# Varying a nanobody against aspartate 1-decarboxylase

The target is bacterial aspartate 1-decarboxylase: MLRCFLRAKIHRAMLTGADRDYIGSISIDPALLRAADIAPFEQVDVYNVDNGERLTTYAIEGKPGEICLNGAAACKGEPGQRVIIAAYAYLTPEDVPALAPRVVICGPGNVMIAPQ

The starting nanobody, numbered sequentially along its chain: EVQLVESGGGLVQPGGSLRLSCAASGFSLFSDANIGWVRRAPGKGEELVALIFISNGITDYADSVKGRFTISADISKNTAYLQMNSLRVEDTAVYYCAKGGDYMGATLAHWGQGTLVTVSS

Computed backbone of the complex, before any changes:
Amino acid sequence: MLRCFLRAKIHRAMLTGADRDYIGSISIDPALLRAADIAPFEQVDVYNVDNGERLTTYAIEGKPGEICLNGAAACKGEPGQRVIIAAYAYLTPEDVPALAPRVVICGPGNVMIAPQ
Amino acid sequence: EVQLVESGGGLVQPGGSLRLSCAASGFSLFSDANIGWVRRAPGKGEELVALIFISNGITDYADSVKGRFTISADISKNTAYLQMNSLRVEDTAVYYCAKGGDYMGATLAHWGQGTLVTVSS
């Protein structure tokens, strides 16, 4: 039996754009993707902290600092709003003890809070 | 070579105002620059307080300074600014101007030497 678990989260990222004319996706700063171990085209959920909207889409690489909702996703947020980007994994019982969710915390301008 | 030089720090009373400047050289403040201000208070870690995306003018602030600090840039002077109003004793820190890296905008790769701001009666 597979159970669904949080695998990665980018916490409180600021939307930098919304582009209705692009193919549906979320553009994410490559450094954030790498830190969260989220691959391009990987399915993500996006939770808008400011308006309560939720959506499922896929990640693509954006420009540095960029978090942009594309296509139909652009209806779910505006620049300046905060989002949580979450990725989930389906795990067998054998794999559950090894789960170590990757949590990336965004500071101002989507700069990661540096590990100290 | 990228260089950032901060100025404008000093001693100010609580409730006062100060404007910091960050003169950039070795790169242009054009569409690709992300410039931020980081502060380090005595006995505390680093806090990114403000950042500006030059390409579209979007700014972002830490909750601790929102409504009191304003980041801006003058591309013609290749300079970024931090206007600090309603200063509090807890704003006392060394303030650093910082630039995002080439491919890694989620990190600040280049830092100036800092300018000291002291807020006290």

All structures and changes in binding described here are computed, not measured.

## 1. F53L+A106V

The binder's F53, in CDR2, rests on target T16, G65 and G109. Its A106, in CDR3, touches target L32 and M112 and makes backbone hydrogen bonds to D29 and M112. What happens with leucine and valine in their places?

Result: Predicted affinity decreases, so the starting design remains the template, the best so far on which each variant is built. The variant cannot be placed reliably on the target, and neither mutation can be blamed alone.

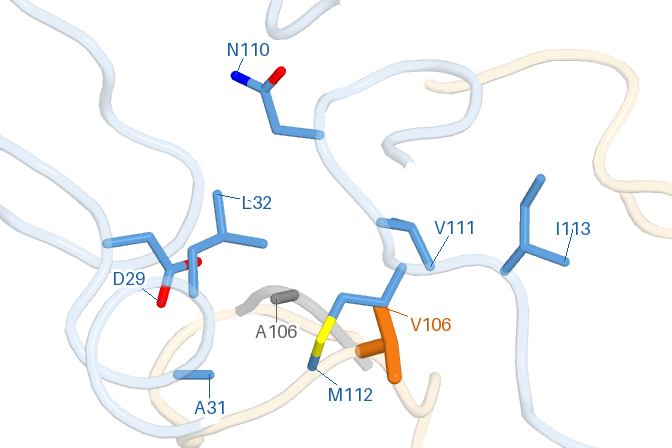
A106V overlaid on the earlier pose near target D29, L32 and M112, with the old side chain gray, the new one orange and target residues blue. Here and below, any dashes link polar atoms that lie close in one sampled model; the text follows the consensus of the predictions, so the two can differ.

## 2. L29S+G105H

Binder L29, in CDR1, has no lasting target contact, while G105, in CDR3, grazes target D29 and P64. Do such peripheral positions matter?

Result: The calculation favors the pair, which becomes part of the template. S29 stays off the target and H105 grazes the same residues, so the contacts do not explain the gain.

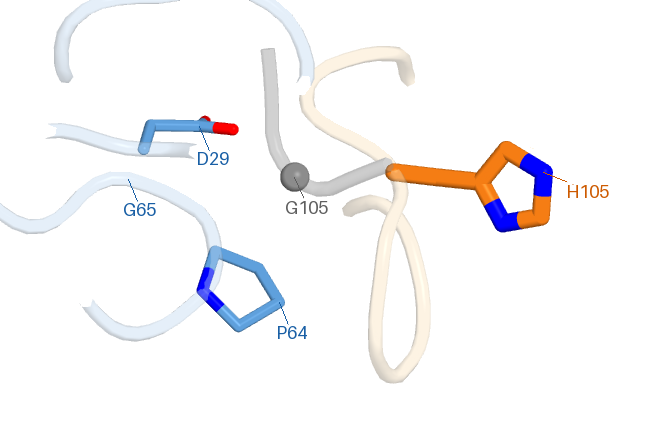
G105H beside target D29, P64 and G65.

## 3. D102W+A106V

In this template's CDR3, D102 brushes target P64, and A106 only lightly meets target D29, A31 and N110 through M112. How do larger side chains fare?

Result: The variant is far inferior by the score and is dropped. Its binding position is uncertain. A106V has now appeared in two setbacks, suggesting little room for a branched side chain, though the tryptophan could also be responsible.

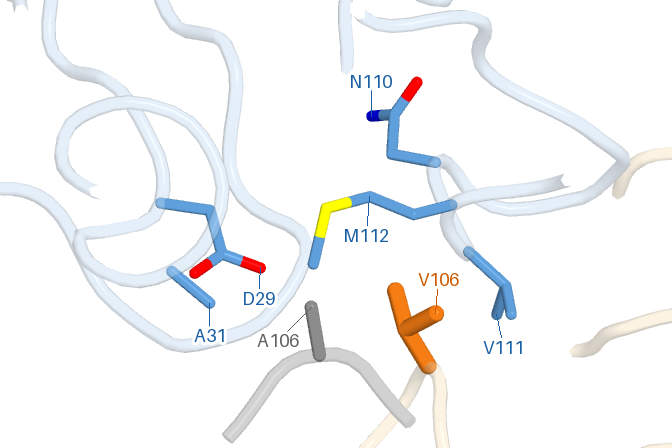
A106V superimposed on the earlier pose, near target D29, A31 and M112.

## 4. F53E

Binder F53 lies against target T16, G65 and G109. What if a negative charge replaces the ring?

Result: Predicted affinity decreases sharply, and F53 stays. No dependable pose emerges, but burying a carboxylate against this uncharged patch would probably strip away its water with little compensation.

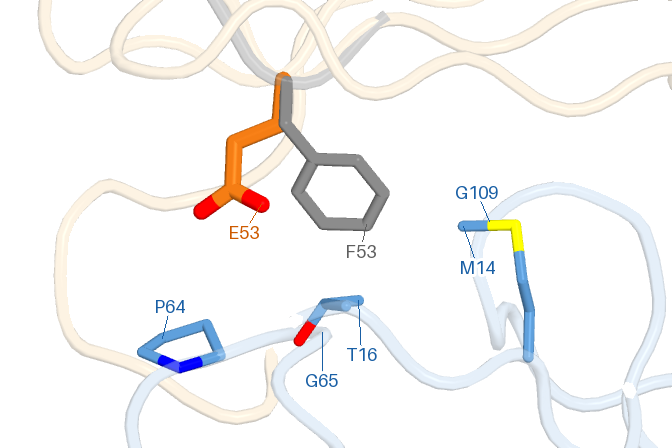
F53E overlaid on the earlier pose, near target T16, G65 and G109.

## 5. F53M

Can flexible, nonpolar methionine stand in for the same ring on target T16, G65 and G109?

Result: Predicted affinity is essentially unchanged, and the template keeps F53. Methionine reaches the same residues, which suggests that nonpolar bulk supplies much of what phenylalanine offers.

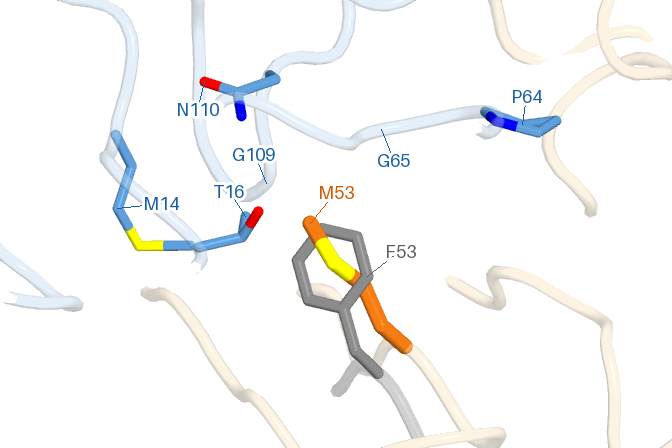
F53M with target T16, G65 and G109.

## 6. G100T

Binder G100, in CDR3, makes no consistent contact with the target. What does adding a small, branched side chain do?

Result: The mutation is expected to enhance affinity and is carried forward. T100 just reaches target V111. So faint a contact may matter less than threonine's restriction of a flexible backbone.

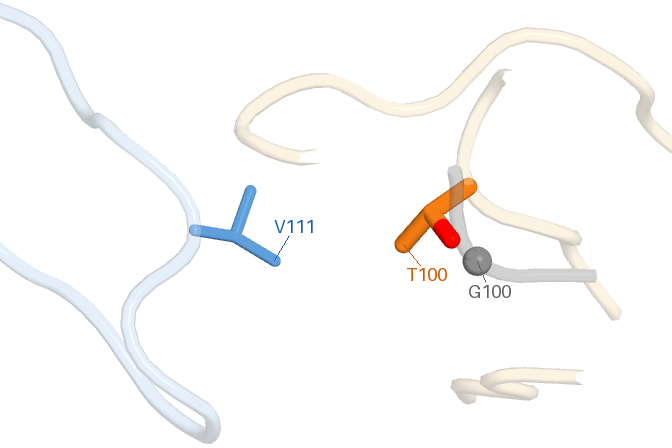
G100T near target V111.

## 7. G101D

The neighboring binder glycine, G101, also lacks a steady partner on the target. Does an aspartate make a difference?

Result: This variant is superior by the score, and D101 joins the template. It makes no stable target contact either, leaving the gain unexplained, although an effect on loop shape is possible.

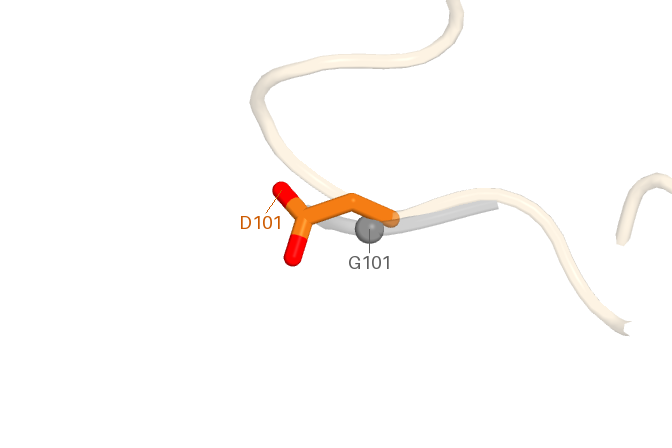
G101D, with no target residue close enough to draw.

## 8. F53P

Binder F53 now sits on target G65 and G109. How does proline's very different ring compare?

Result: The calculation strongly disfavors it, and the template stands. P53 loses hold of the target, binder I58 leaves target M14 and T16, and binder H105 leaves target G65. Binder L51 and L108 do gain contact with target V111, but proline probably both uncovers the patch and distorts CDR2.

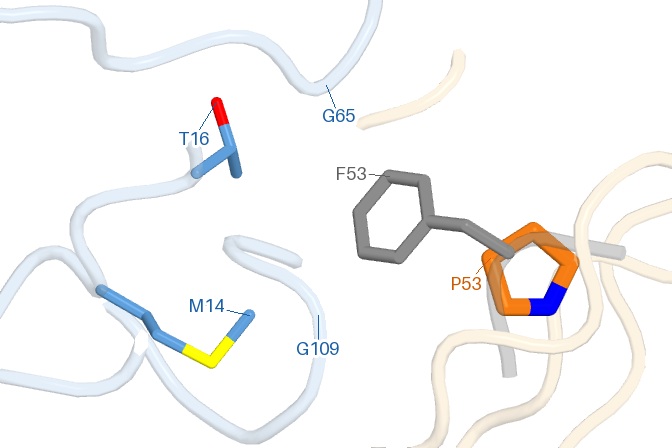
F53P with target M14, T16, G65 and G109.

## 9. L51Y

Binder L51, in CDR2, nestles against target P108 and G109. What follows from putting a larger, aromatic residue here?

Result: Tyrosine is expected to reduce affinity, so leucine stays. Y51 keeps those contacts and adds target V111, but binder D60 no longer lies against target G109. The ring may gain its contact at a neighbor's expense.

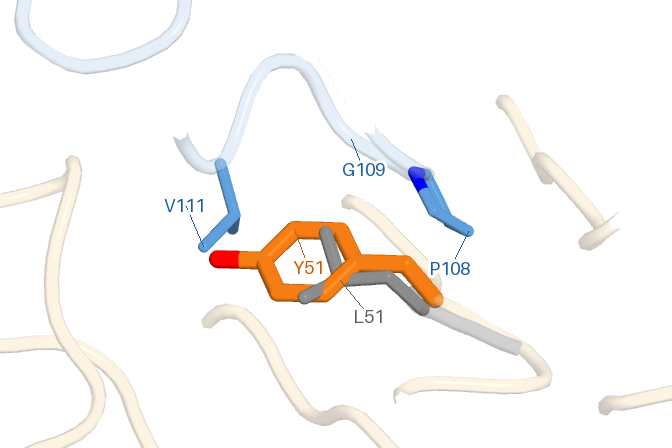
L51Y beside target P108, G109 and V111.

## 10. L108D

Binder L108, in CDR3, only skims target V111. How much does changing it to aspartate matter?

Result: Predicted affinity decreases greatly, and the mutation is discarded. D108 has no steady contact, and the binder shifts. Its F53 gains target T16 and its Y103 and M104 reach target V111, while its D60 loses packing with target G109 and its H105 leaves target P64 and G65. A charge probably sits poorly beside the nonpolar valine.

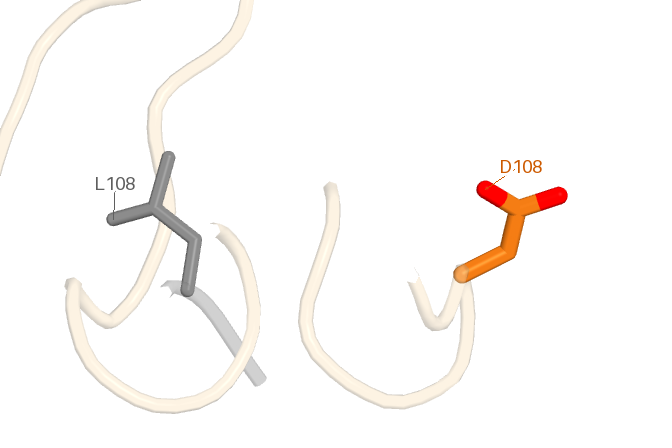
L108D, with the old binder overlaid on the new pose and no target residue close enough to draw.

## 11. D102V+H105S

Binder D102 brushes target P64. Binder H105 now rests on target P64 and G65 and hydrogen-bonds to the target backbone at G109. What do valine and serine make of these sites?

Result: The pair is inferior by the score and is not kept. V102 has no lasting contact. S105 retains target P64 and bonds to target D29 instead of G109, while binder L108 settles against target V111. The new contacts may not repay those histidine made, though the two mutations cannot be separated.

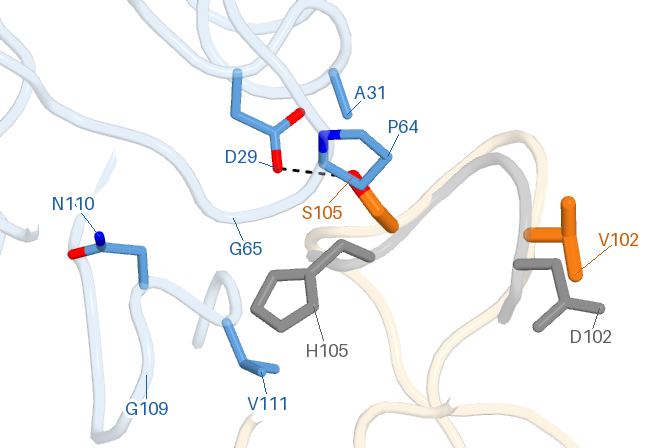
D102V+H105S near target D29, P64, G65 and G109.

## 12. H105Y+A106I

Binder H105 engages target P64, G65 and G109, while binder A106 touches target M112 and pairs with it backbone to backbone. What if both grow?

Result: The calculation disfavors the variant, leaving the template unchanged. Y105 meets target A114 instead, and I106 merely grazes target V111. Losing the backbone hydrogen bond to M112 is a plausible cost, perhaps because isoleucine holds the chains apart.

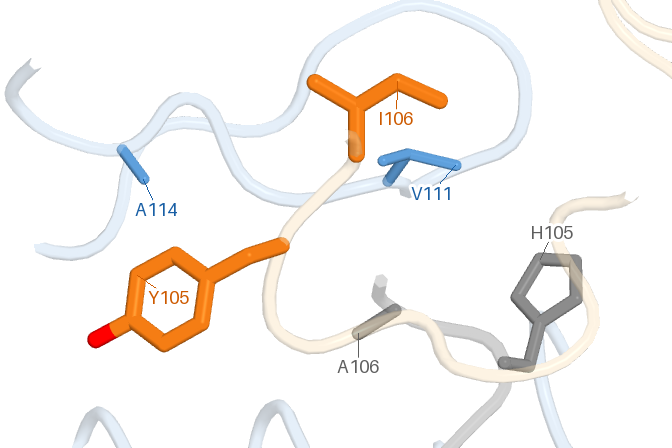
H105Y+A106I near target V111 and A114, with the old binder overlaid on the new pose.

## 13. F53Y+H105G

Binder F53 and H105 both contact target G65 and G109, and H105 also touches target P64. What happens when the first gains a hydroxyl and the second returns to glycine?

Result: Predicted affinity increases, and this becomes the template. Y53 covers target M14, T16, G65 and G109, hydrogen-bonding to the backbones of both glycines. The G105 backbone bonds to target D29. Binder Y103 and M104 now reach target P30, and Y103 hydrogen-bonds to target E61. Tyrosine may take over histidine's polar role while glycine lets CDR3 resettle, but neither mutation is tested alone.

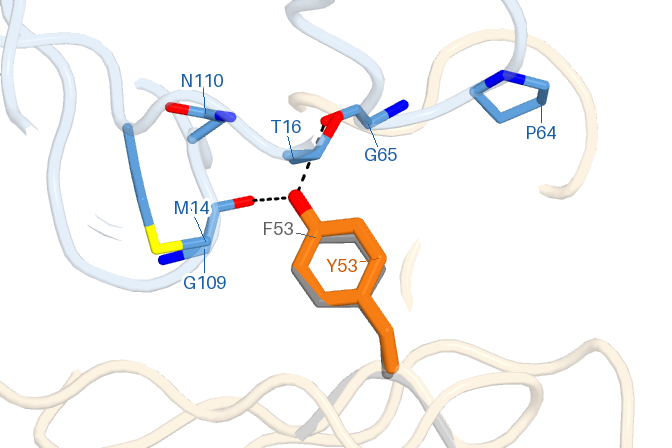
F53Y among target M14, T16, G65 and G109.

## 14. M104S

Binder M104, in CDR3, lies along a target helix at P30, A31 and R34. How does a short polar residue compare?

Result: The two designs are about level by the score, and M104 remains. S104 keeps target A31 and hydrogen-bonds to target D29. That bond may offset the losses, which include binder Y103's contacts with target P30 and E61 and binder A106's bond to D29.

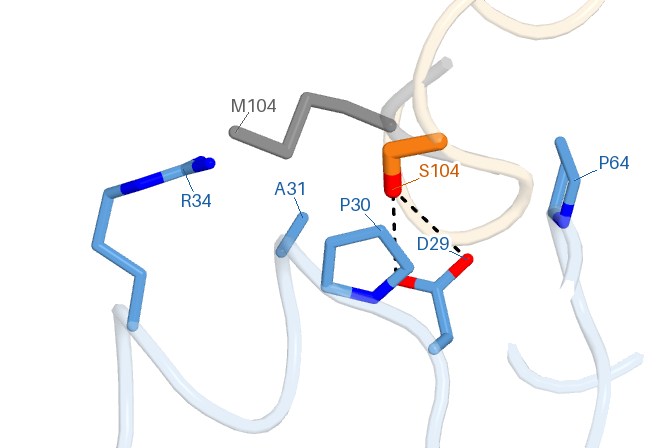
M104S beside target D29, P30, A31 and R34.

## 15. L51Y

In the present template, binder L51 touches only target G109. How does tyrosine fare in this setting?

Result: It is expected to reduce affinity greatly and is again rejected. Y51 spans target P108, G109 and V111, and binder D60 again loses its packing on G109. This time binder Y103 also leaves target P30 and E61, which may explain the larger penalty.

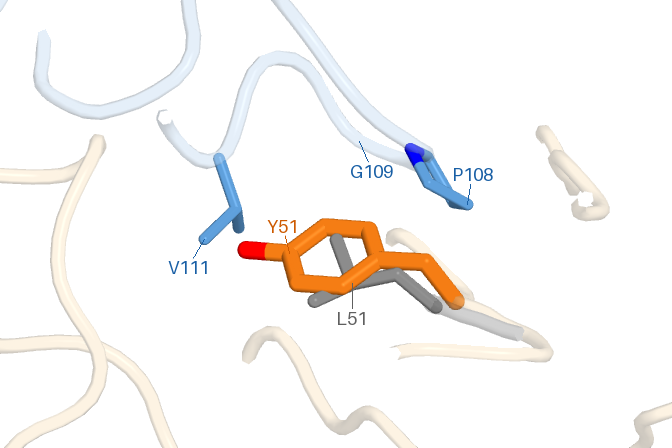
L51Y with target P108, G109 and V111.

## 16. L51N+G105N

Binder L51 contacts target G109, and the backbone of binder G105 bonds to target D29. What does asparagine do at both positions?

Result: The variant is strongly disfavored by the calculation and set aside. N51 touches target P108 and G109, but N105 loses contact. Binder N34, T100 and Y103 gain target P64, V111 and A31, respectively. These additions apparently cannot replace the D29 bond, binder D60's packing on G109 and Y103's hold on target P30 and E61, all of which disappear.

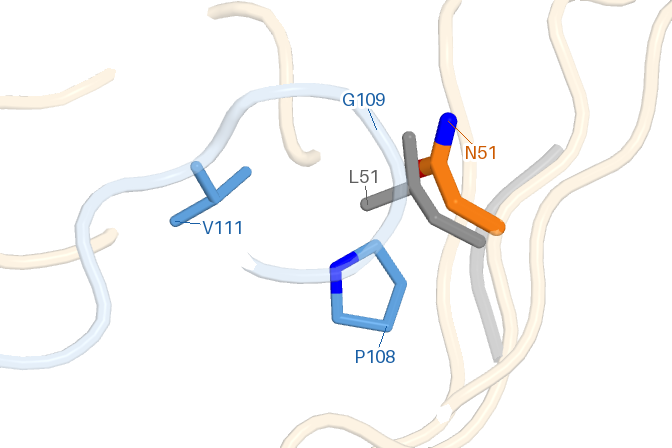
L51N near target P108, G109 and V111.

## 17. Y53H+T100A

Binder Y53 covers target M14, T16, G65 and G109, while binder T100 brushes target V111. What is the effect of shrinking both?

Result: Predicted affinity decreases steeply, and the template is retained. H53 still touches both target glycines and bonds to G109, but loses M14, T16 and the bond to G65. A100 has no steady contact. The smaller ring's shorter reach is a likely cause, though losing threonine may contribute.

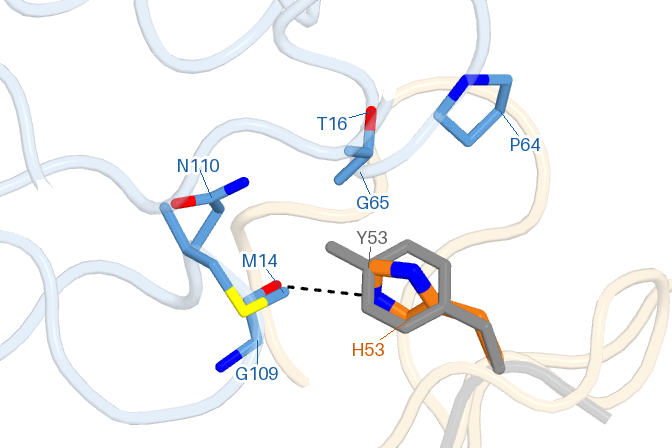
Y53H with target M14, T16, G65 and G109.

## What this target wants from a binder

The best design is variant 13, far superior to the start by the score, and it carries L29S+F53Y+G100T+G101D: EVQLVESGGGLVQPGGSLRLSCAASGFSSFSDANIGWVRRAPGKGEELVALIYISNGITDYADSVKGRFTISADISKNTAYLQMNSLRVEDTAVYYCAKTDDYMGATLAHWGQGTLVTVSS

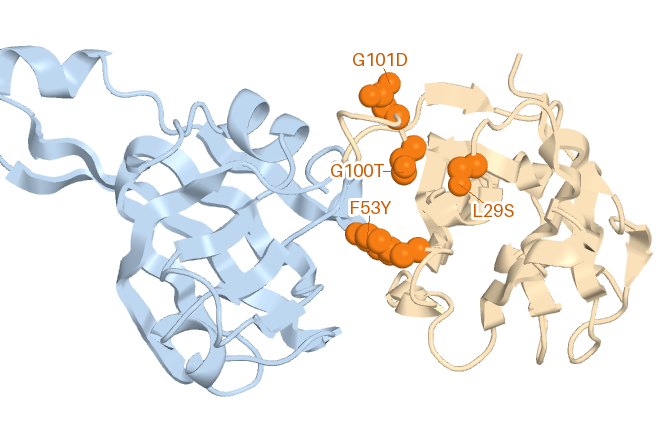
The final complex, with the target pale blue, the binder pale orange and side chains that differ from the start as orange spheres.

The predictions favor a CDR2 that covers target M14, T16 and the loop glycines G65 and G109. Tyrosine at binder position 53, adopted together with glycine at 105, offers both a broad ring and a hydroxyl for the exposed target backbone. Binder I58 adds nonpolar contact, and binder D60 bonds to the G109 backbone and forms a salt bridge with target R82. Binder K66 puts a like charge near R82, but no variant tests it.

Along target P108, G109 and V111, the favored design presents leucines at binder positions 48, 51 and 108. In its CDR3, Y103 meets target P30 and E61, and M104 lies on the helix, where serine does about as well. Small binder residues, G105 and A106, bring their backbones to target D29, with A106 also bonding to target M112. Binder T100 and D101 are favored despite little or no contact.

The predictions argue against glutamate or proline at binder position 53, tyrosine at 51 and aspartate at 108. Branched residues at 106, asparagine at 51 or 105 and histidine at 53 also look unfavorable, though that evidence comes only from paired mutations.